# Fitting a helical minibinder to a PPOX class F420-dependent enzyme

A surface that places nonpolar side chains beside charged ones poses two problems at once. A binder must fit the nonpolar groups closely enough to exclude water, while supplying partners for any charges it buries. The site considered here, on a PPOX class probable F420-dependent enzyme from the Terrabacteria group, has this mixed character.

Target sequence: MTEKATIPDEYKELLDAPVAILATNGPSGRPQVSAISFLYDAEDGLIKISLNDTRQKMKNLRRDPKCTLLIVDPQTPFRTLEIRADAEIQPDPDFSWCARIGQGKYNADFRVHDKPGETRSLVILHPKRVVGTDLRR

Starting minibinder, 91 residues: SRPYRYLAVLNELLEAHGKATDPDVRIELEERMTVIIGLFASGYPEFTVPILHMLDDIEDNAKTPEETEEGFRQVIDLLAEIDAADPNPPN

Predicted starting complex, target first:
Amino acid sequence: MTEKATIPDEYKELLDAPVAILATNGPSGRPQVSAISFLYDAEDGLIKISLNDTRQKMKNLRRDPKCTLLIVDPQTPFRTLEIRADAEIQPDPDFSWCARIGQGKYNADFRVHDKPGETRSLVILHPKRVVGTDLRR
Amino acid sequence: SRPYRYLAVLNELLEAHGKATDPDVRIELEERMTVIIGLFASGYPEFTVPILHMLDDIEDNAKTPEETEEGFRQVIDLLAEIDAADPNPPN
């Protein structure tokens, strides 16, 4: 069974959600979760995340790229989209991806809270397994 | 209403965090609070980015359980203010 999967059409509206939960592997191998912003980029069908390079979740992903993204339907906790993925990290030295995600999806400047000199990277999620769940039937 | 239930659960989780001595239990409680705060933030788009930043600050800068609890208290207080100002609260 292949781990790469396409996001099912009936779950694609969840990609507009403002928040997702990202699970990464901490230094001991124990998963850590955080709430994040994200963009589904329709040009290549991949989820993209702007992360400050100083964040623990960035350090986790550099050590072990395996991660899981969970999107909960804002209208009901019984409907979720889980994306098990490998992270690809690209430097974002001109902050163009930070701006595209922040201004484009959130109408926000993600860098207002960054300290001077801090950098950001683009995290691209390559899906291995996608599971949509709807307990309402 | 649903935002009221989130605040009640968050306050209970924070109280449990203050009583916990096992680091693994504390981490579990922090993760549950993070998920619920994220769900709350999804209902208030203009506050999503500020709330997510506060969570990042806790994750990266809180060094002790007491600092972690204070960080979550500040987020929960903000959520309570947002909820109280909502003229049309969810059911």

All structures and effects on binding described here are computed predictions, not measurements.

On the binder's second helix, E31 lies against target V33, T34 against target S34 and A35, and V35 against target I21. Binder L39 meets target V72, and S42 meets target P18 and P74. On the third helix, V49 touches target Y106, A108 and F110, L52 covers target A35, I36 and S37, and H53 meets target H113. Binder D56, E59 and D60 face the positive charges of target R55 and K57.

Each round makes its replacements in the running best, initially the starting design.

## Round 1: E31R/S42A

E31R/S42A lowers predicted affinity. Binder R31 still touches target V33, while A42 keeps target P18 and P74 and adds V19. These contacts do not explain the loss, though placing a positive charge near a basic site may contribute.

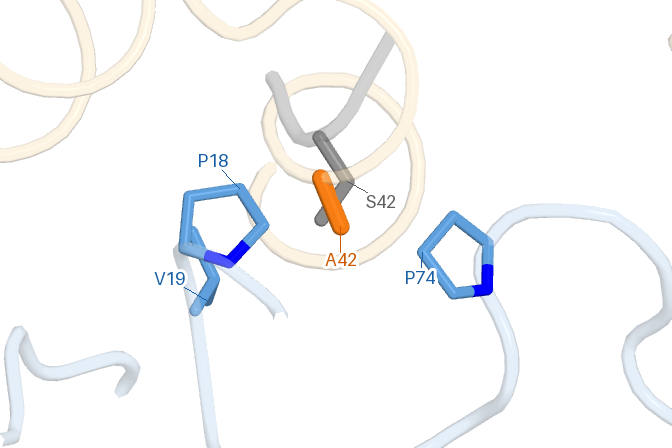
S42A beside target P18, V19 and P74, with the old side chain gray, the new one orange and target residues blue. The close-ups each come from a single predicted structure, whose polar contacts are dashed; the discussion ignores those that don't recur across predictions.

## Round 2: E31R/L52R

With E31R/L52R, predicted affinity is much lower, and no reliable bound arrangement emerges. Since E31R allowed one in round 1, suspicion falls on L52R, which would put a long, charged side chain where leucine covers the target strand.

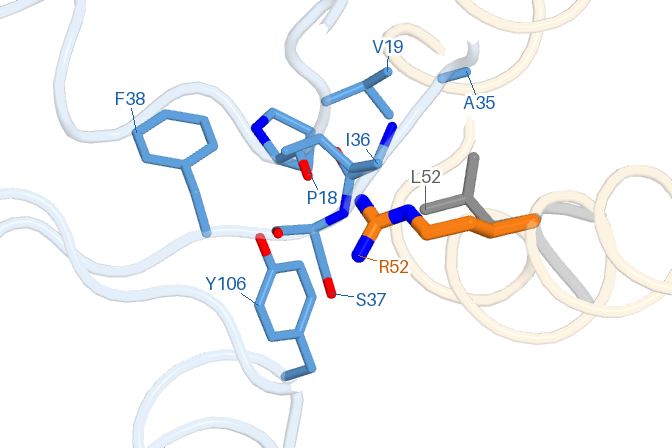
L52R overlaid on the earlier pose, near target V19, A35, I36, S37 and Y106.

## Round 3: L52V/D56Q

Predicted affinity falls sharply with L52V/D56Q, and the binder's placement becomes uncertain. Valine may be too short to reach the target strand, and glutamine cannot reproduce the salt bridges from binder D56 to target R55 and K57.

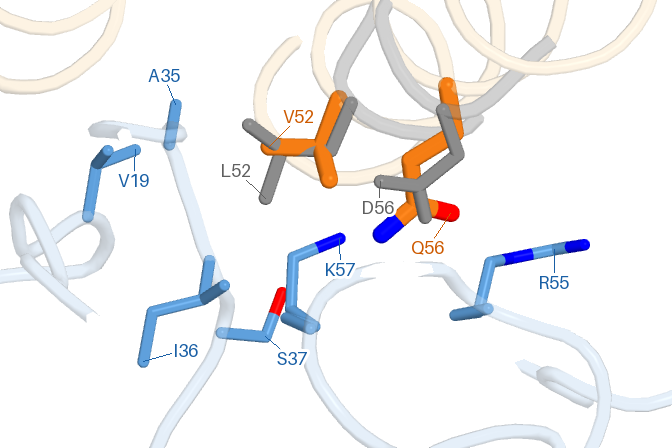
L52V/D56Q with target A35, I36, S37, R55 and K57.

## Round 4: R2I/L55F

R2I/L55F gives lower predicted affinity. Before and after, binder position 2, on the first helix, only grazes target Q75, and position 55, on the third, only grazes target A35. Binder H53 gains contact with target F110, so the contacts leave the decline unexplained.

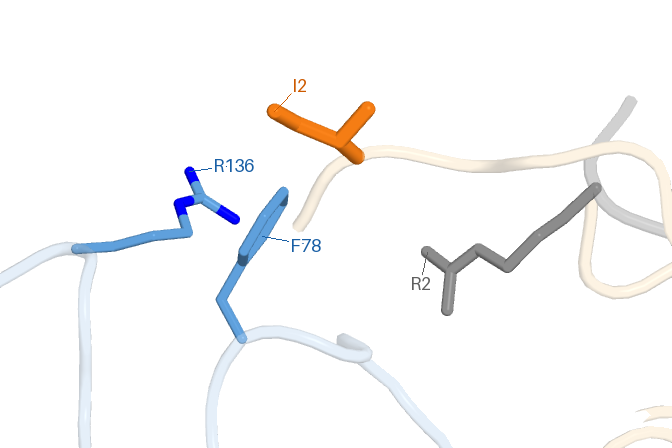
R2I near target F78 and R136, with the old binder overlaid on the new pose.

## Round 5: R2E/E59A

R2E/E59A leaves predicted affinity essentially unchanged and is not retained. Binder position 2 loses its glancing contact with target Q75, and position 59 its salt bridge to target K57. That bridge appears dispensable, perhaps because binder D56 pairs with the same lysine.

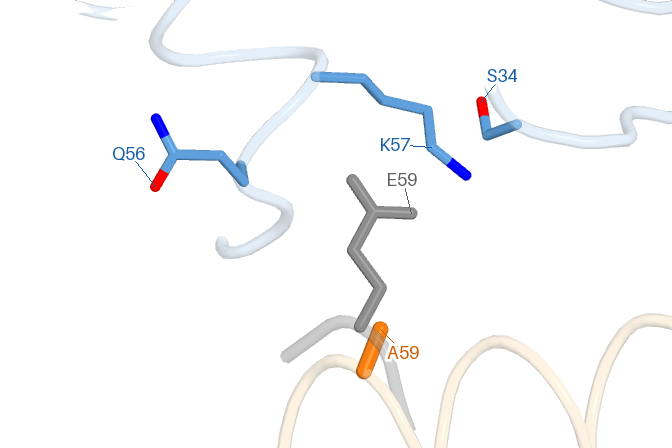
E59A beside target S34, Q56 and K57.

## Round 6: V35F/D56I

For V35F/D56I, predicted affinity is far lower. The complex cannot be modelled with confidence. Phenylalanine may crowd target I21, while isoleucine removes a charge partner for target R55 and K57; either could be responsible.

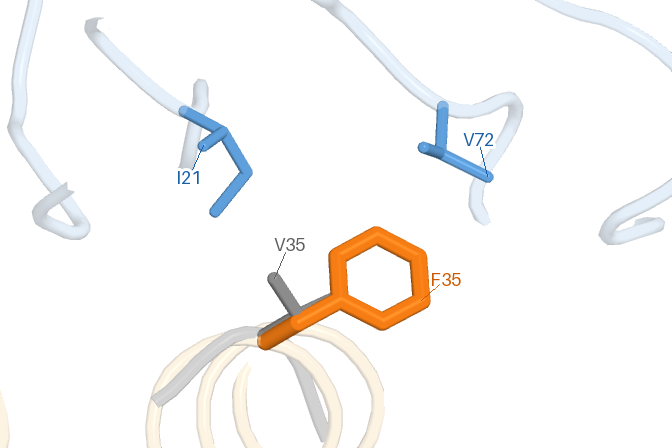
V35F overlaid on the earlier pose, beside target I21 and V72.

## Round 7: V35L/L52F

V35L/L52F greatly lowers predicted affinity and leaves the binding geometry unresolved. Both replacements stay hydrophobic but add bulk, suggesting that shape matters against target I21, the A35–S37 strand, or both.

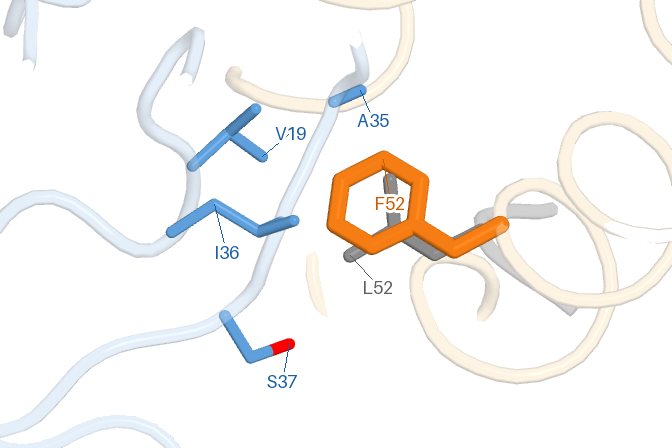
L52F with target V19, A35, I36 and S37.

## Round 8: L52N/D60E

Predicted affinity is much lower after L52N/D60E, with no dependable model of the complex. Asparagine puts a polar amide in place of leucine's hydrocarbon. Glutamate preserves charge, but its extra carbon may disturb binder D60's salt bridge to target R55 and hydrogen bond to the target Q56 backbone.

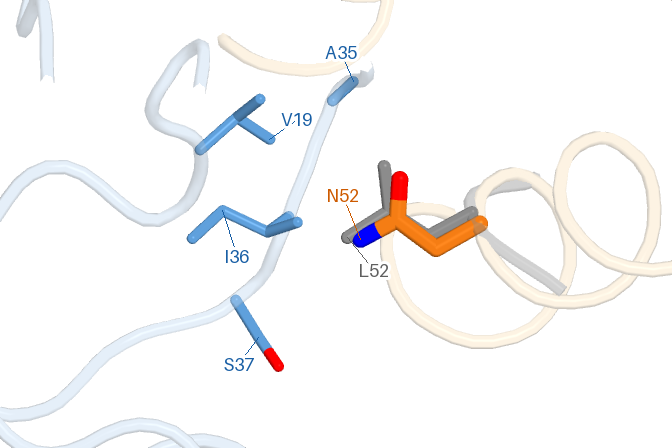
L52N overlaid on the earlier pose, with target V19, A35, I36 and S37.

## Round 9: H53F/E59F

The H53F/E59F variant has lower predicted affinity. Binder F53 still meets target H113, whereas F59 gives up target K57 and finds no lasting partner. Because round 5 tolerated losing that bridge, the cost may lie in an exposed aromatic ring or the loss of histidine's polar groups.

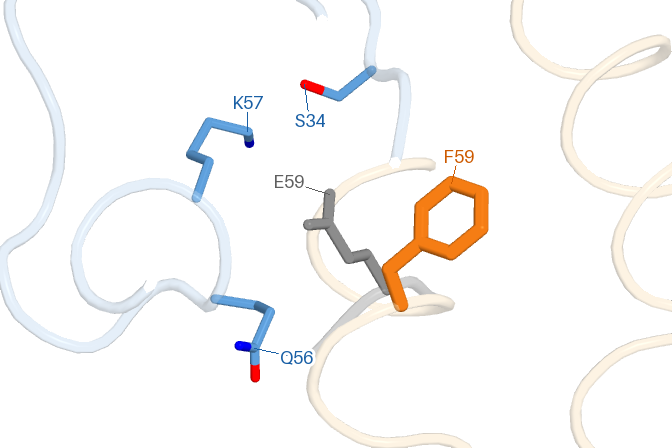
E59F near target S34, Q56 and K57.

## Round 10: R2S/S42E

R2S/S42E reduces predicted affinity. Binder S2 no longer brushes target Q75, and E42 adds target V19 to its contacts with P18 and P74. A carboxylate among these nonpolar groups probably sheds water without adequate compensation.

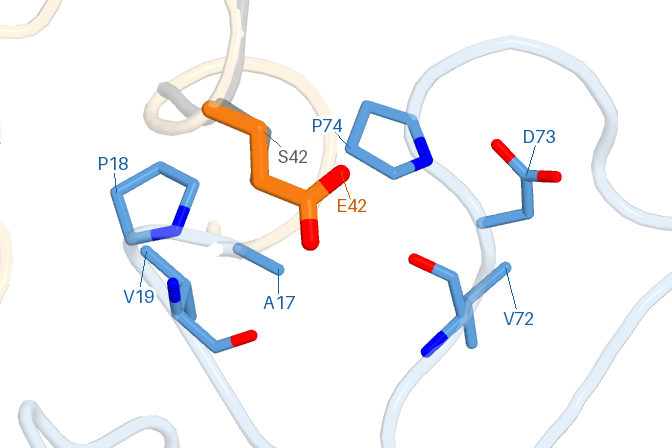
S42E among target P18, V19, V72 and P74.

## Round 11: L55F/E59N

L55F/E59N brings a large drop in predicted affinity, and the binder has no well-defined placement. Added bulk near target A35 may combine poorly with losing the bridge to target K57, although neither change was so disruptive in earlier pairings.

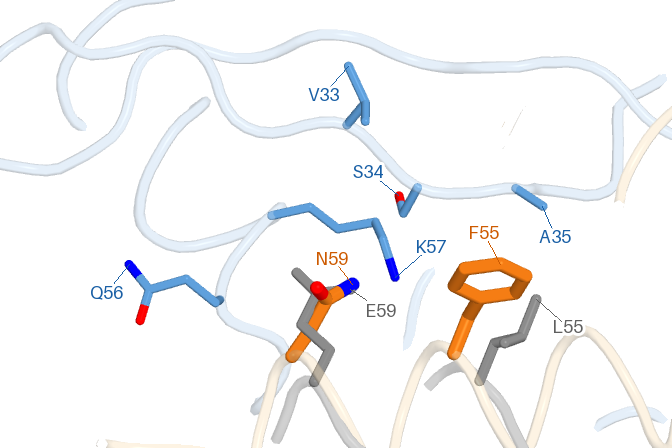
L55F/E59N with target V33, S34, A35, Q56 and K57.

## Round 12: V49Y/L55I

With V49Y/L55I, predicted affinity is far lower and the docking is uncertain. Tyrosine may not fit where valine meets target Y106, A108 and F110. Isoleucine, branched close to the backbone, may also suit the binder helix less well than leucine.

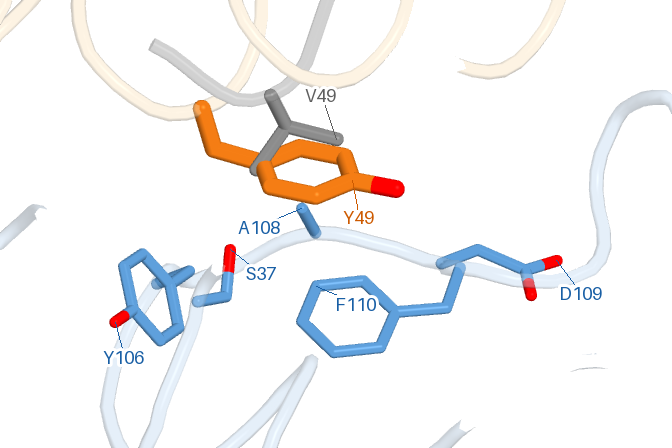
V49Y near target Y106, A108 and F110.

## Round 13: T34I/V49P

T34I/V49P raises predicted affinity and becomes the running best. Binder I34 keeps target S34 but loses A35, while P49 retains valine's partners. Elsewhere, binder P45 reaches target P18, D57 forms a salt bridge with target R55, and E59 hydrogen-bonds to target S34. Proline's constrained backbone may adjust how the third helix sits, but its effect cannot be separated from that of T34I.

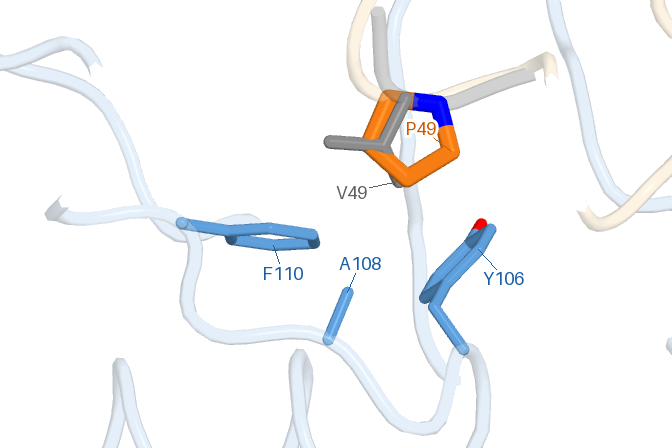
V49P against target Y106, A108 and F110.

## Round 14: L52N/D56W

Predicted affinity drops steeply with L52N/D56W, and no trustworthy arrangement remains. The pair probably sacrifices both leucine's packing, which now includes target V19, and aspartate's attraction to target R55 and K57.

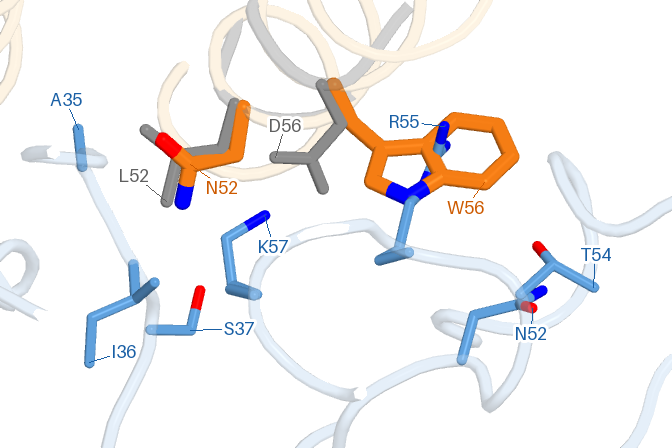
L52N/D56W overlaid on the earlier pose, near target A35, I36, S37, R55 and K57.

## Round 15: S42F/D60E

S42F/D60E makes predicted affinity much lower, leaving the interface undefined. Phenylalanine may be too large beside target P18 and P74. D60E also accompanied a large loss in round 8, but neither round isolates it.

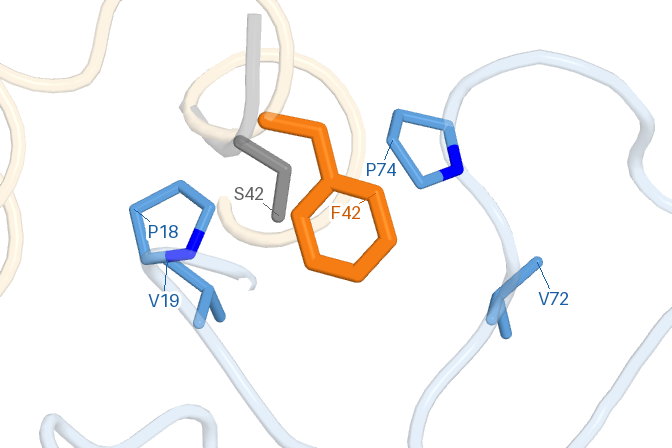
S42F beside target P18, V19, V72 and P74.

## Round 16: Y4H/T48V

Predicted affinity is much higher with Y4H/T48V, and both replacements are carried forward. Binder position 4 has no persistent target contact in either form. On the third helix, V48 keeps target V19 and adds Y106, although binder P49 loses target A108 and L52 loses target V19. Exchanging threonine's hydroxyl for a methyl preserves shape while suiting nonpolar neighbors. This is the likelier explanation, though Y4H could act indirectly.

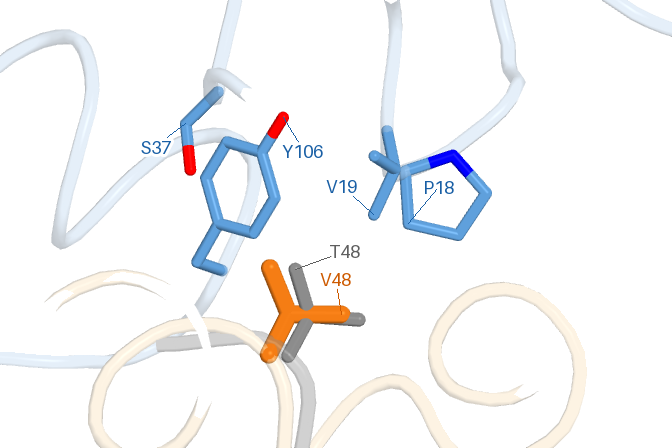
T48V with target P18, V19, S37 and Y106.

## Round 17: E31L/D56Q

E31L/D56Q yields far lower predicted affinity. Binder L31 still touches target V33. Binder Q56 hydrogen-bonds to target R55, K57 and the A35 backbone, but aspartate's salt bridges are gone. Neutral hydrogen bonds seem a poor substitute for charge here, though E31L may share the cost.

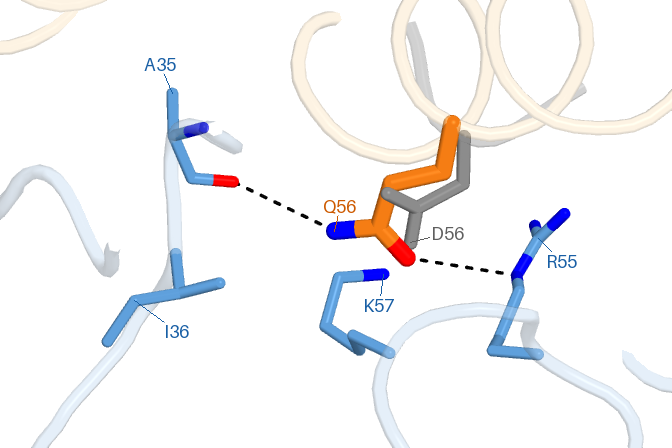
D56Q beside target A35, I36, R55 and K57.

## Round 18: V9E/E59Q

V9E/E59Q gives higher predicted affinity and becomes the running best. Neither residue at binder position 9 maintains target contact. Binder Q59 trades the bridge to target K57 for a hydrogen bond to the target V33 backbone and packing against S34, a plausible fit for a neutral amide. Binder R2 now rests against target Q75 and hydrogen-bonds to the P74 and Q75 backbone, while binder I34 and D60 lose their packing against target S34 and R55, respectively. Either replacement could underlie the gain.

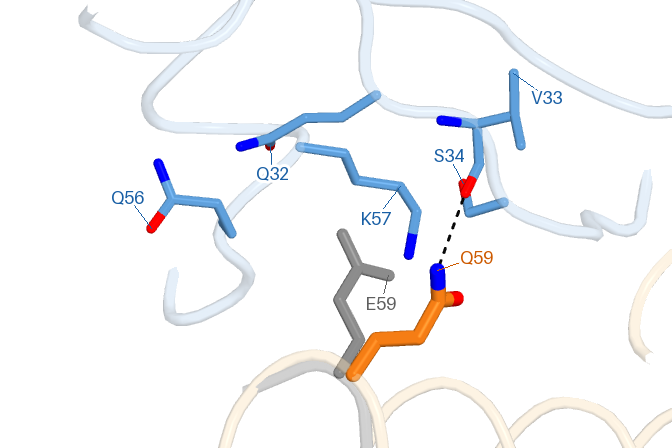
E59Q near target V33, S34, Q56 and K57.

## The design carrying Y4H/V9E/T34I/T48V/V49P/E59Q

The best design overall combines rounds 13, 16 and 18. Its interface is modelled with confidence, and its predicted affinity is much higher than that of the start.

Final sequence: SRPHRYLAELNELLEAHGKATDPDVRIELEERMIVIIGLFASGYPEFVPPILHMLDDIQDNAKTPEETEEGFRQVIDLLAEIDAADPNPPN

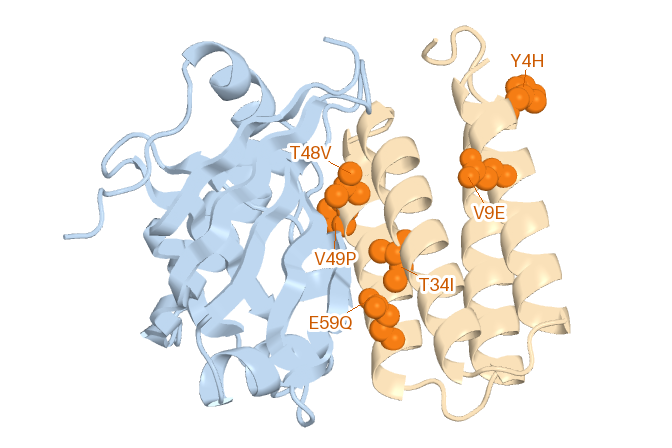
The final complex, with the target pale blue, the binder pale orange and side chains that differ from the start as orange spheres.

The predictions favor closely fitted nonpolar side chains: binder L52 against target A35–S37, V48 against target V19 and Y106, and a compact P49 against target F110. On the second helix, V35 covers target I21, L39 meets target V72 and P77, and a small serine at 42 fits beside target P18 and P74.

They also favor aspartates facing the basic patch, with binder D56 bridging target R55 and K57, and D57 and D60 adding bridges to R55. Binder position 59 need not be charged. Glutamine there, like binder R2, can hydrogen-bond to the target backbone.

Because replacements came in pairs, individual preferences remain inferences. The predictions nevertheless argue against replacing binder L52, neutralizing D56, lengthening D60, or adding bulk at positions 35, 42 and 49.